# Designing a minibinder for a pectinesterase inhibitor domain-containing protein

The target, a pectinesterase inhibitor domain-containing protein from Ericales: MSLLFLLVFFTLNYHLQADLVADTCKKVDYPDLCLSTLRSNPRSKSADLKGLVHIAFDAALAKSTNTLNQIMLLLKKTNDPIVKKYLTTCASLYGDAVDYIPQAIRFVGSDNLQAKAYGGAALDDALDCEDTFTTGELGKRKSPLTASNNVVKQLVINALEIVNSLG

The starting binder, 88 residues long: EFRIDLSPLRPLVEFFVRRRLRRIKAGDPGFLAPAPFRGEDYFEYFFRRFFFMNRLAFGVDDDDEDEFEKVLRRIFDEVFRELFAEAA

A model of the two together, with the target as the first chain:
Amino acid sequence: MSLLFLLVFFTLNYHLQADLVADTCKKVDYPDLCLSTLRSNPRSKSADLKGLVHIAFDAALAKSTNTLNQIMLLLKKTNDPIVKKYLTTCASLYGDAVDYIPQAIRFVGSDNLQAKAYGGAALDDALDCEDTFTTGELGKRKSPLTASNNVVKQLVINALEIVNSLG
Amino acid sequence: EFRIDLSPLRPLVEFFVRRRLRRIKAGDPGFLAPAPFRGEDYFEYFFRRFFFMNRLAFGVDDDDEDEFEKVLRRIFDEVFRELFAEAA
């Protein structure tokens, strides 16, 4: 086996790994976020598709956890009793999402339908939190969580679409 | 025509319906949107959010999307009716 063949083989393998992240992210609804999410994690350089799903869900979990912390801080600062009740609903929803995302990760590869069910439930929690402020029965309020809810939504959607690539 | 086994779909629908009903029963003030519509309104909301994004995972191609939606709607209507009646 020639040294040139080995060099070409190793070069092609590195190129294919970089293409895996790029190929994966061009298939999802939020490709720029997908690229920044996966490339910011050094594990993505050597990950297969299952590893990329894991990284994507980890980012969604981290953002959901930070959003739950944001909600708890807002609850201390908010004087409007209606906004306070809506934020309490959001805290319950994000508490569930923080539980669901690790369950989605657990089932990746072994039961991708269940992984999608738990990921979809976490997505639903973020969307329900945002909708609470506009459709809540106590009156409409401006959501203080719109940016955070949108990032969680996009991270989870990207992760779910990468699960679709598994097969 | 051969189709993927859809029998796992009912437990997933039960999971999501129970989740939503639990919050309705708890009186979560922001959780009753849309307004108190029939189960059809909850199905359209459910389908848009969850199974629309995951239709490929159920092994349904573009030619079978209408049939998949019909099967999902039937399961959803059965589950929602049973669990909503249980809540009454």

The site is a mostly helical surface. It combines the target's small Ala117, Gly120 and Ala121 with the acidic Asp96, Asp124, Asp125, Asp128 and Asp131, and a loop carrying Glu137 borders it. The binder meets it with two helices and the loop between them.

All structures and effects here are computed predictions, judged at the interface, and none is measured. Every mutation is in the binder. Each mutant is made from and compared with the baseline, the best design so far.

## Mutant 1

What do p.Arg19Tyr and p.Arg22Met in helix 1 do alongside p.Phe58Ile in helix 2? The mutant is expected to be a much weaker binder, and it has no reliable pose. Binder Arg19 forms salt bridges with target Asp124 and Asp125, which tyrosine cannot replace. That may matter, but the binder also loses Arg22 near target Asp96 and Phe58 against target Leu113.

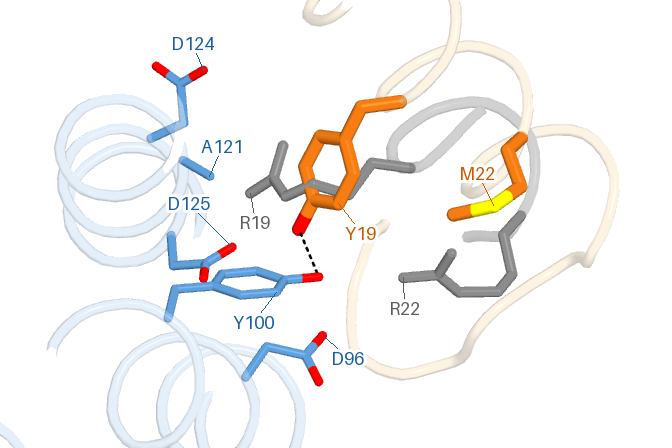
p.Arg19Tyr and p.Arg22Met are shown with target Asp96, Asp124 and Asp125, with old side chains gray, new ones orange and target residues blue. The close-ups each come from a single predicted structure, whose polar contacts are dashed; some don't hold up in repeat predictions, and the text doesn't count them.

## Mutant 2

How does p.Phe15Met in helix 1 fare? Far weaker binding is expected. The binder's Phe15 rests on target Tyr118 and Ala121, while the methionine version finds no convincing placement. A rigid, flat ring probably covers this patch better than a flexible chain.

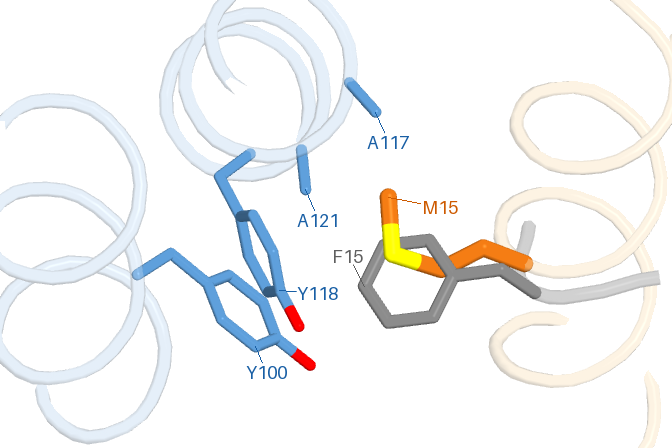
p.Phe15Met is shown with target Tyr118 and Ala121.

## Mutant 3

What follows from p.Arg20Asn in helix 1? This mutant is expected to bind much more weakly, and its pose is uncertain. Binder Arg20 pairs with target Asp124 and Asp128. Asparagine is short and neutral, so the loss suggests a need for charge, reach or both.

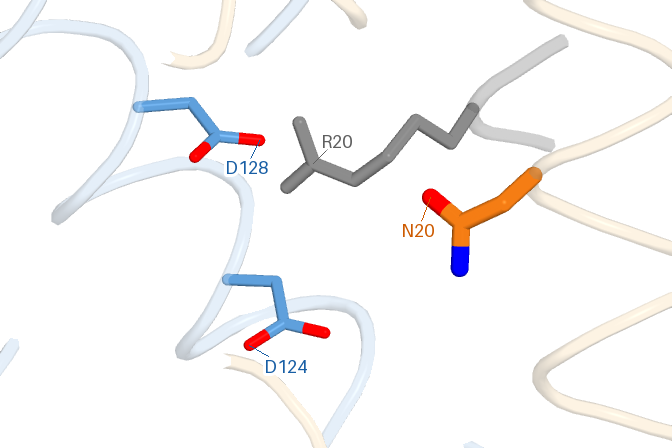
p.Arg20Asn is shown with target Asp124 and Asp128.

## Mutant 4

What happens with p.Pro8Ala and p.Arg19Lys, both in helix 1? A stronger binder is expected, and it becomes the baseline. Binder Lys19 keeps the salt bridges to target Asp124 and Asp125 and the packing on Tyr100 and Ala121, though it loses a hydrogen bond. Binder Phe15 gains contact with target Ala117. Alanine, like proline, only grazes target Leu113, but may steady the helix. Neither mutation can be credited alone.

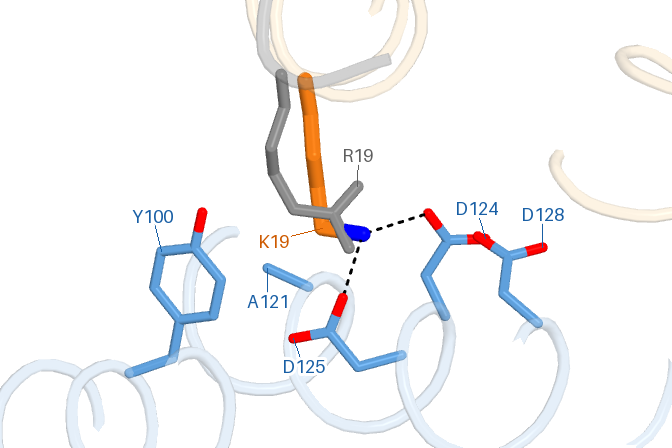
p.Arg19Lys is shown with target Tyr100, Asp124 and Asp125.

## Mutant 5

How do p.Lys19Arg and p.Arg22Asp in helix 1 combine with p.Gly30Asp in the loop? They are expected to give a far weaker binder, with no dependable pose. Binder Arg22 forms a salt bridge with target Asp96, and the backbone of binder Gly30 hydrogen-bonds to target Glu137. Both new aspartates would thus face acids. Repulsion is a likelier cause than Arg19, which the starting design accommodates.

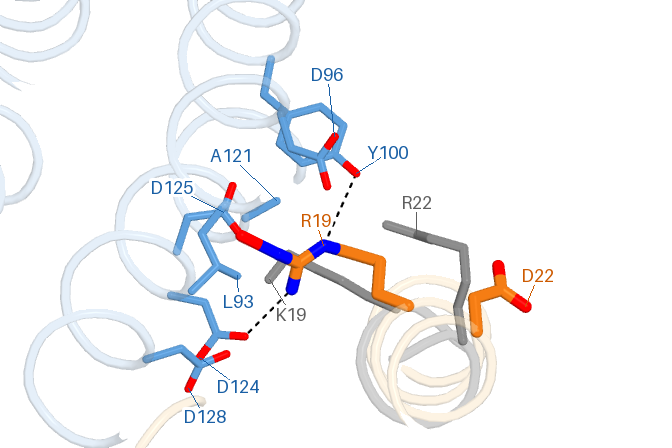
p.Lys19Arg and p.Arg22Asp are shown with target Asp96, Asp124 and Asp125.

## Mutant 6

What does p.Ile4Val do near the N-terminus? Expected binding is about the same, so the baseline stays. Neither side chain touches the target consistently, and binder Phe15 loses its contact with target Ala117 at no evident cost.

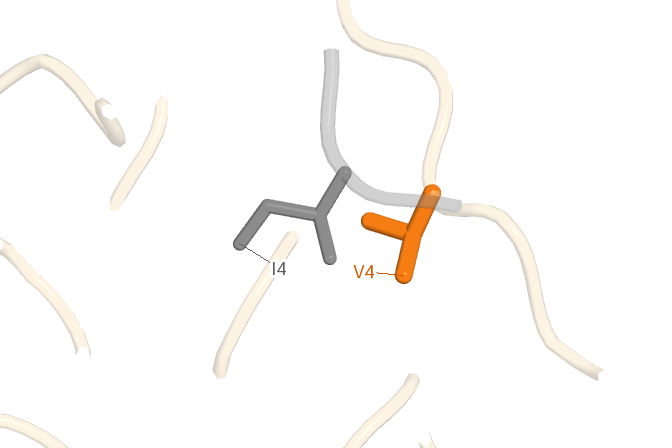
p.Ile4Val is shown, with no target residue close enough to draw.

## Mutant 7

What comes of p.Phe16Leu and p.Arg20Asp in helix 1 with p.Asp41Glu in helix 2? Binding is expected to be much weaker, and the model cannot place the binder with confidence. Binder Phe16 covers target Gly120 and Ala121, while position 41 makes no lasting contact. Swapping Arg20 for an acid beside its target partner Asp128 probably hurts, in line with mutant 3, though the lost ring may contribute.

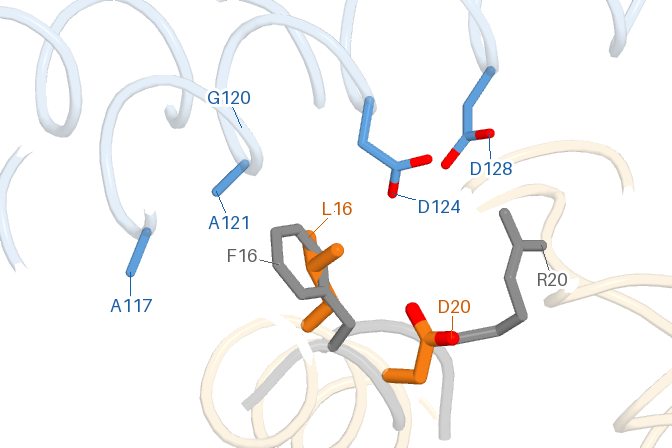
p.Phe16Leu and p.Arg20Asp are shown with target Gly120, Ala121 and Asp128.

## Mutant 8

How does the loop respond to p.Asp28Gln and p.Pro29Leu? The mutant is expected to be a comparable binder and is not kept. Binder position 28 still only brushes the target, while position 29 moves from target Tyr86 to Asp128. Binder Phe31 gains contact with target Asp131. The loop seems able to trade one arrangement for another.

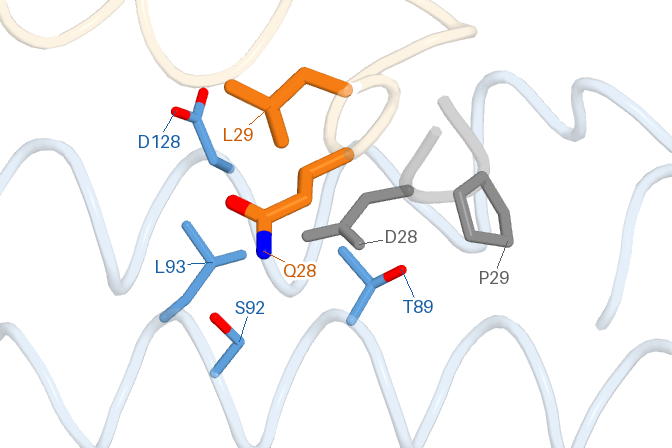
p.Pro29Leu and p.Asp28Gln are shown with target Thr89, Ser92 and Asp128, with the old binder overlaid on the new pose.

## Mutant 9

What is the effect of p.Ala57Leu in helix 2? It is expected to make a stronger binder and is carried forward. Binder Leu57 keeps the backbone hydrogen bond to target Lys116 and adds packing against Lys116 and Leu160. The larger nonpolar side chain probably buries enough surface to outweigh two lost hydrogen bonds, from binder position 57 to target Asn164 and from binder Tyr45 to target Asp128.

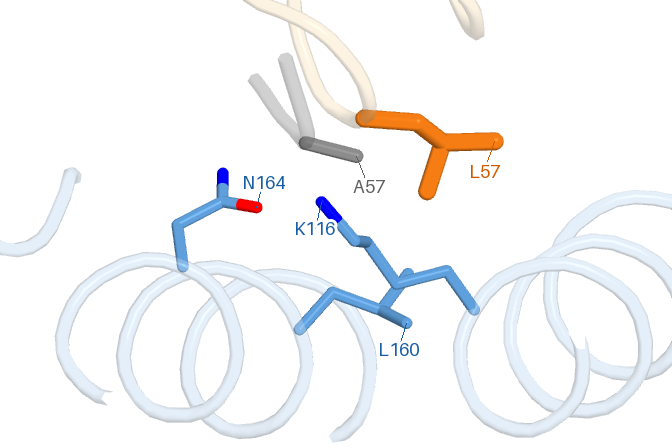
p.Ala57Leu is shown with target Lys116, Leu160 and Asn164.

## Mutant 10

What about p.Pro29Thr in the loop with p.Arg49Glu in helix 2? A far weaker binder is expected. Binder Arg49 bridges target Asp124, Asp128 and Asp131, whereas glutamate puts a like charge beside the last two. This reversal is the likely main cause, although Thr29 also gives up proline's packing on target Lys85, Tyr86 and Leu138.

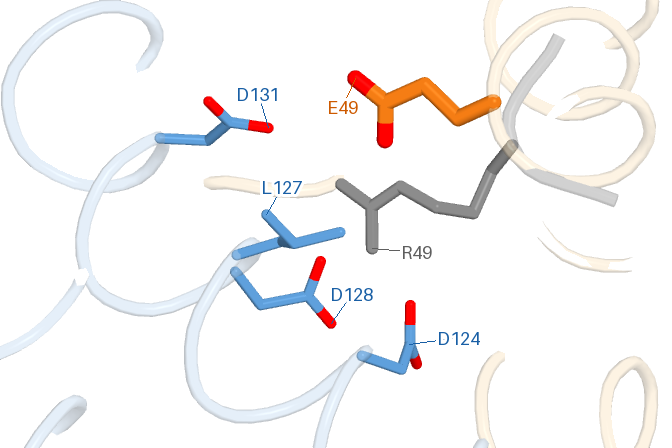
p.Arg49Glu is shown with target Asp124, Asp128 and Asp131.

## Mutant 11

How do p.Phe15Leu in helix 1 and p.Phe31Val in the loop perform? Together they are expected to weaken binding. Binder Leu15 adds target Ala117 and Tyr118 to its contact with Ala121, and binder Val31 touches target Asp131 as well as Asp128. These contacts do not explain the decline. A preference for a ring at position 15 would fit mutant 2, but here two rings go at once.

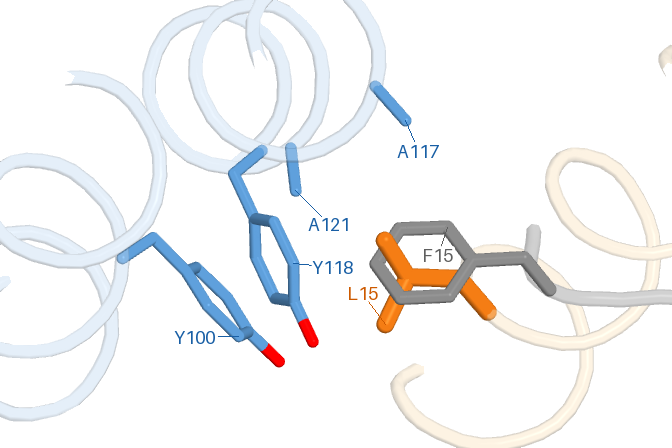
p.Phe15Leu is shown with target Ala117, Tyr118 and Ala121.

## Mutant 12

What results from p.Lys19Pro in helix 1, p.Asp28Glu in the loop and p.Leu57Ala in helix 2? The mutant is expected to be a much weaker binder, without a trustworthy pose. Proline cannot pair with target Asp124 and Asp125 and may distort the helix. Alanine undoes the gain of mutant 9. Binder Asp28 only skims target Thr89, so its replacement probably matters least.

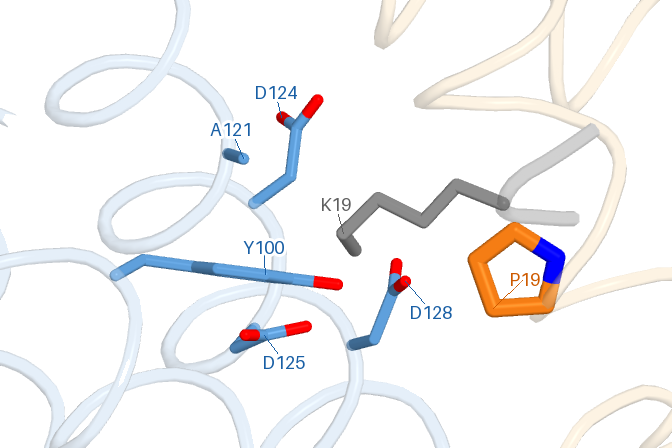
p.Lys19Pro is shown with target Ala121, Asp124 and Asp125.

## Mutant 13

What do p.Glu40Pro and p.Met53Ile in helix 2 do with p.Ile75Val in helix 3? Stronger binding is expected, and all three enter the baseline. Only binder position 53 touches the target, keeping Asp124 but losing Gly120. Elsewhere, binder Phe31 gains target Leu93 and binder Phe37 gains target Thr135. The loop may sit better, but no single mutation can be assigned the gain.

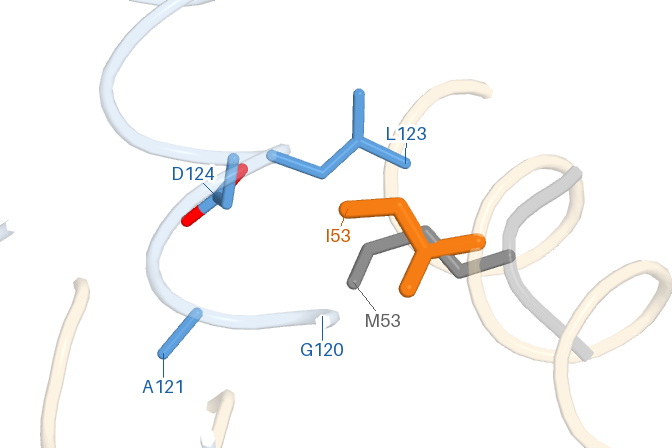
p.Met53Ile is shown with target Gly120 and Asp124.

## Mutant 14

How do p.Asp28Arg and p.Pro36Glu in the loop fare with p.Glu65Arg in helix 3? This combination is expected to be a weaker binder. Binder Arg28 trades a hydrogen bond to target Thr89 for a salt bridge to Asp128, while positions 36 and 65 make no steady contact. Binder Leu12 and Phe31 lose their packing on target Ala117 and Leu93, which may outweigh new contacts from binder Phe58.

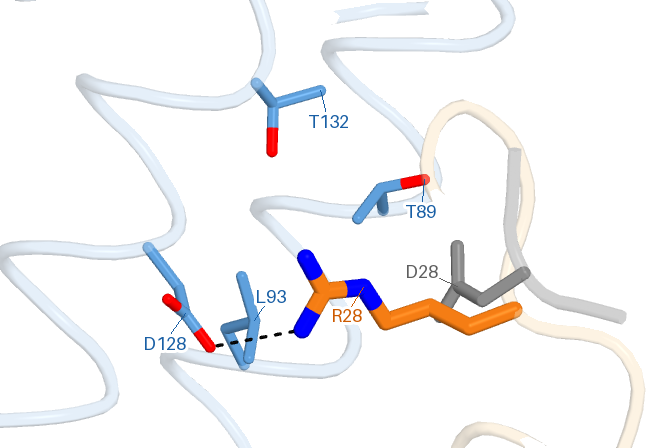
p.Asp28Arg is shown with target Thr89 and Asp128.

## Mutant 15

What does p.Arg18Lys do in helix 1? Expected binding hardly changes, and the baseline stands. The charge is conserved, and neither side chain engages the target steadily.

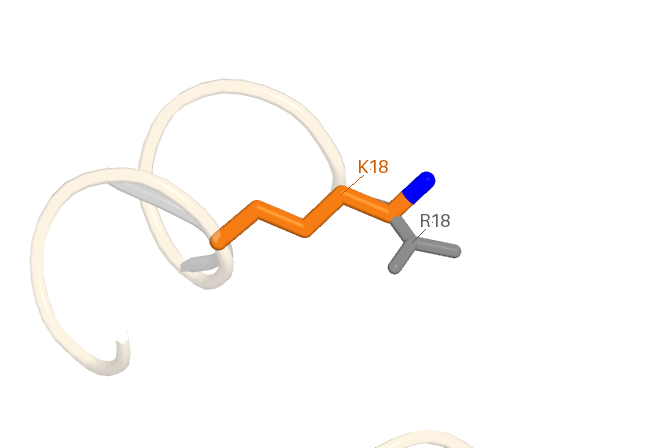
p.Arg18Lys is shown, with no target residue near enough to draw.

## Mutant 16

What does p.Asp28Arg do alone? The mutant is expected to bind about as well as the baseline and is set aside. Binder Arg28 leaves target Thr89 to bond with Ser92 and Asp96, while binder Arg23 loses part of its hold on Ser92. The arginines may simply compete for partners. The decline in mutant 14 therefore probably involves its other mutations.

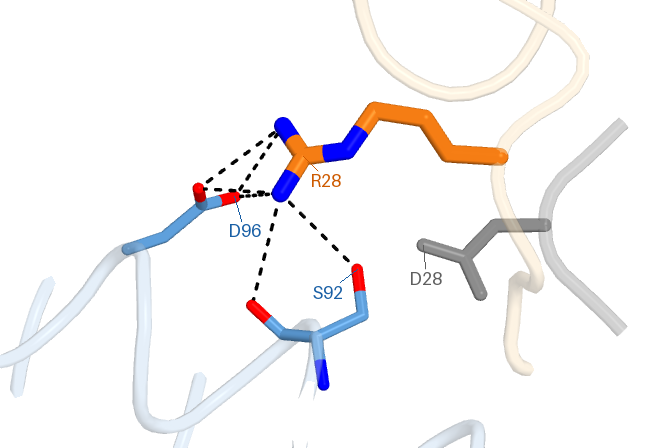
p.Asp28Arg is shown with target Ser92 and Asp96, with the old binder overlaid on the new pose.

## Mutant 17

How does p.Leu32Met in the loop fare? An equivalent binder is expected, so Leu32 stays. Leucine packs on target Glu137 and shares a backbone hydrogen bond with it, while methionine only brushes target Thr135. The contacts do not show why that loss costs so little.

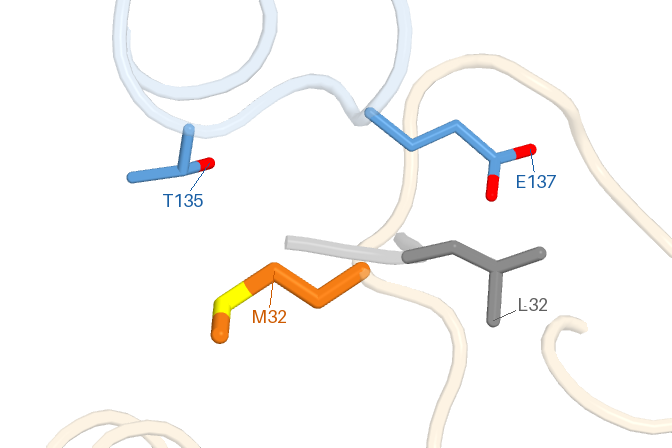
p.Leu32Met is shown with target Thr135 and Glu137.

## Mutant 18

What happens with p.Arg49Lys and p.Leu57Arg in helix 2? The pair is expected to make a far weaker binder. Binder Lys49 keeps salt bridges to target Asp128 and Asp131 but loses Asp124 and arginine's hydrogen bonds to the target backbone. Binder Arg57 gains hydrogen bonds, yet leaves target Leu160 and brings positive charge near Lys116. Either mutation could be responsible.

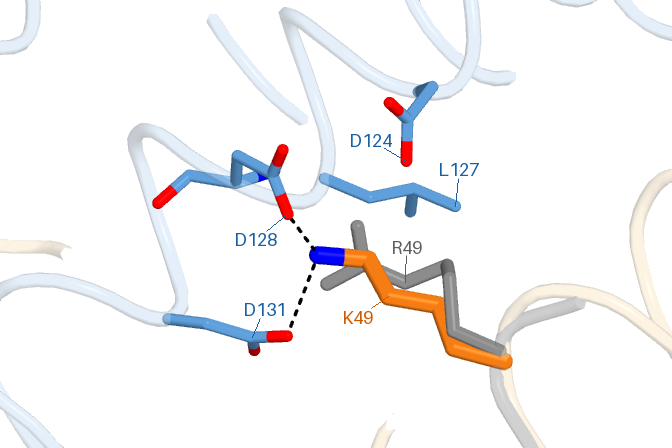
p.Arg49Lys is shown with target Asp124, Asp128 and Asp131.

## What this target wants from a binder

The best design is mutant 13, which carries p.Pro8Ala, p.Arg19Lys, p.Glu40Pro, p.Met53Ile, p.Ala57Leu and p.Ile75Val. It is expected to be a much stronger binder than the starting design, and its interface is modelled with confidence.

Its sequence: EFRIDLSALRPLVEFFVRKRLRRIKAGDPGFLAPAPFRGPDYFEYFFRRFFFINRLLFGVDDDDEDEFEKVLRRVFDEVFRELFAEAA

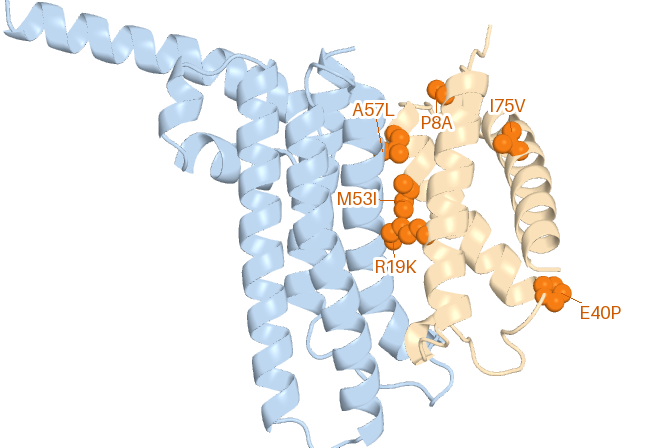
The final complex shows the target in pale blue, the binder in pale orange and the side chains that differ from the start as orange spheres.

The predictions favor long, positive side chains facing the target's acids. Binder Lys19, Arg20 and Arg49 pair with the cluster of Asp124, Asp125, Asp128 and Asp131, while binder Arg22 and Arg23 meet Asp96. Arginine appears safest at position 49, although it is never changed alone.

They also favor nonpolar cover beside those charges: binder Phe15 and Phe16 over target Ala117, Gly120 and Ala121, and binder Leu57 against target Lys116 and Leu160. The evidence is most direct for positions 15 and 57. Binder positions 4, 18, 28 and 32 tolerate the single changes tried, without gain.

The predictions argue against acids facing the target's aspartates, loss of positive charge at binder positions 19 and 20, proline in the middle of helix 1, and giving up the ring at position 15.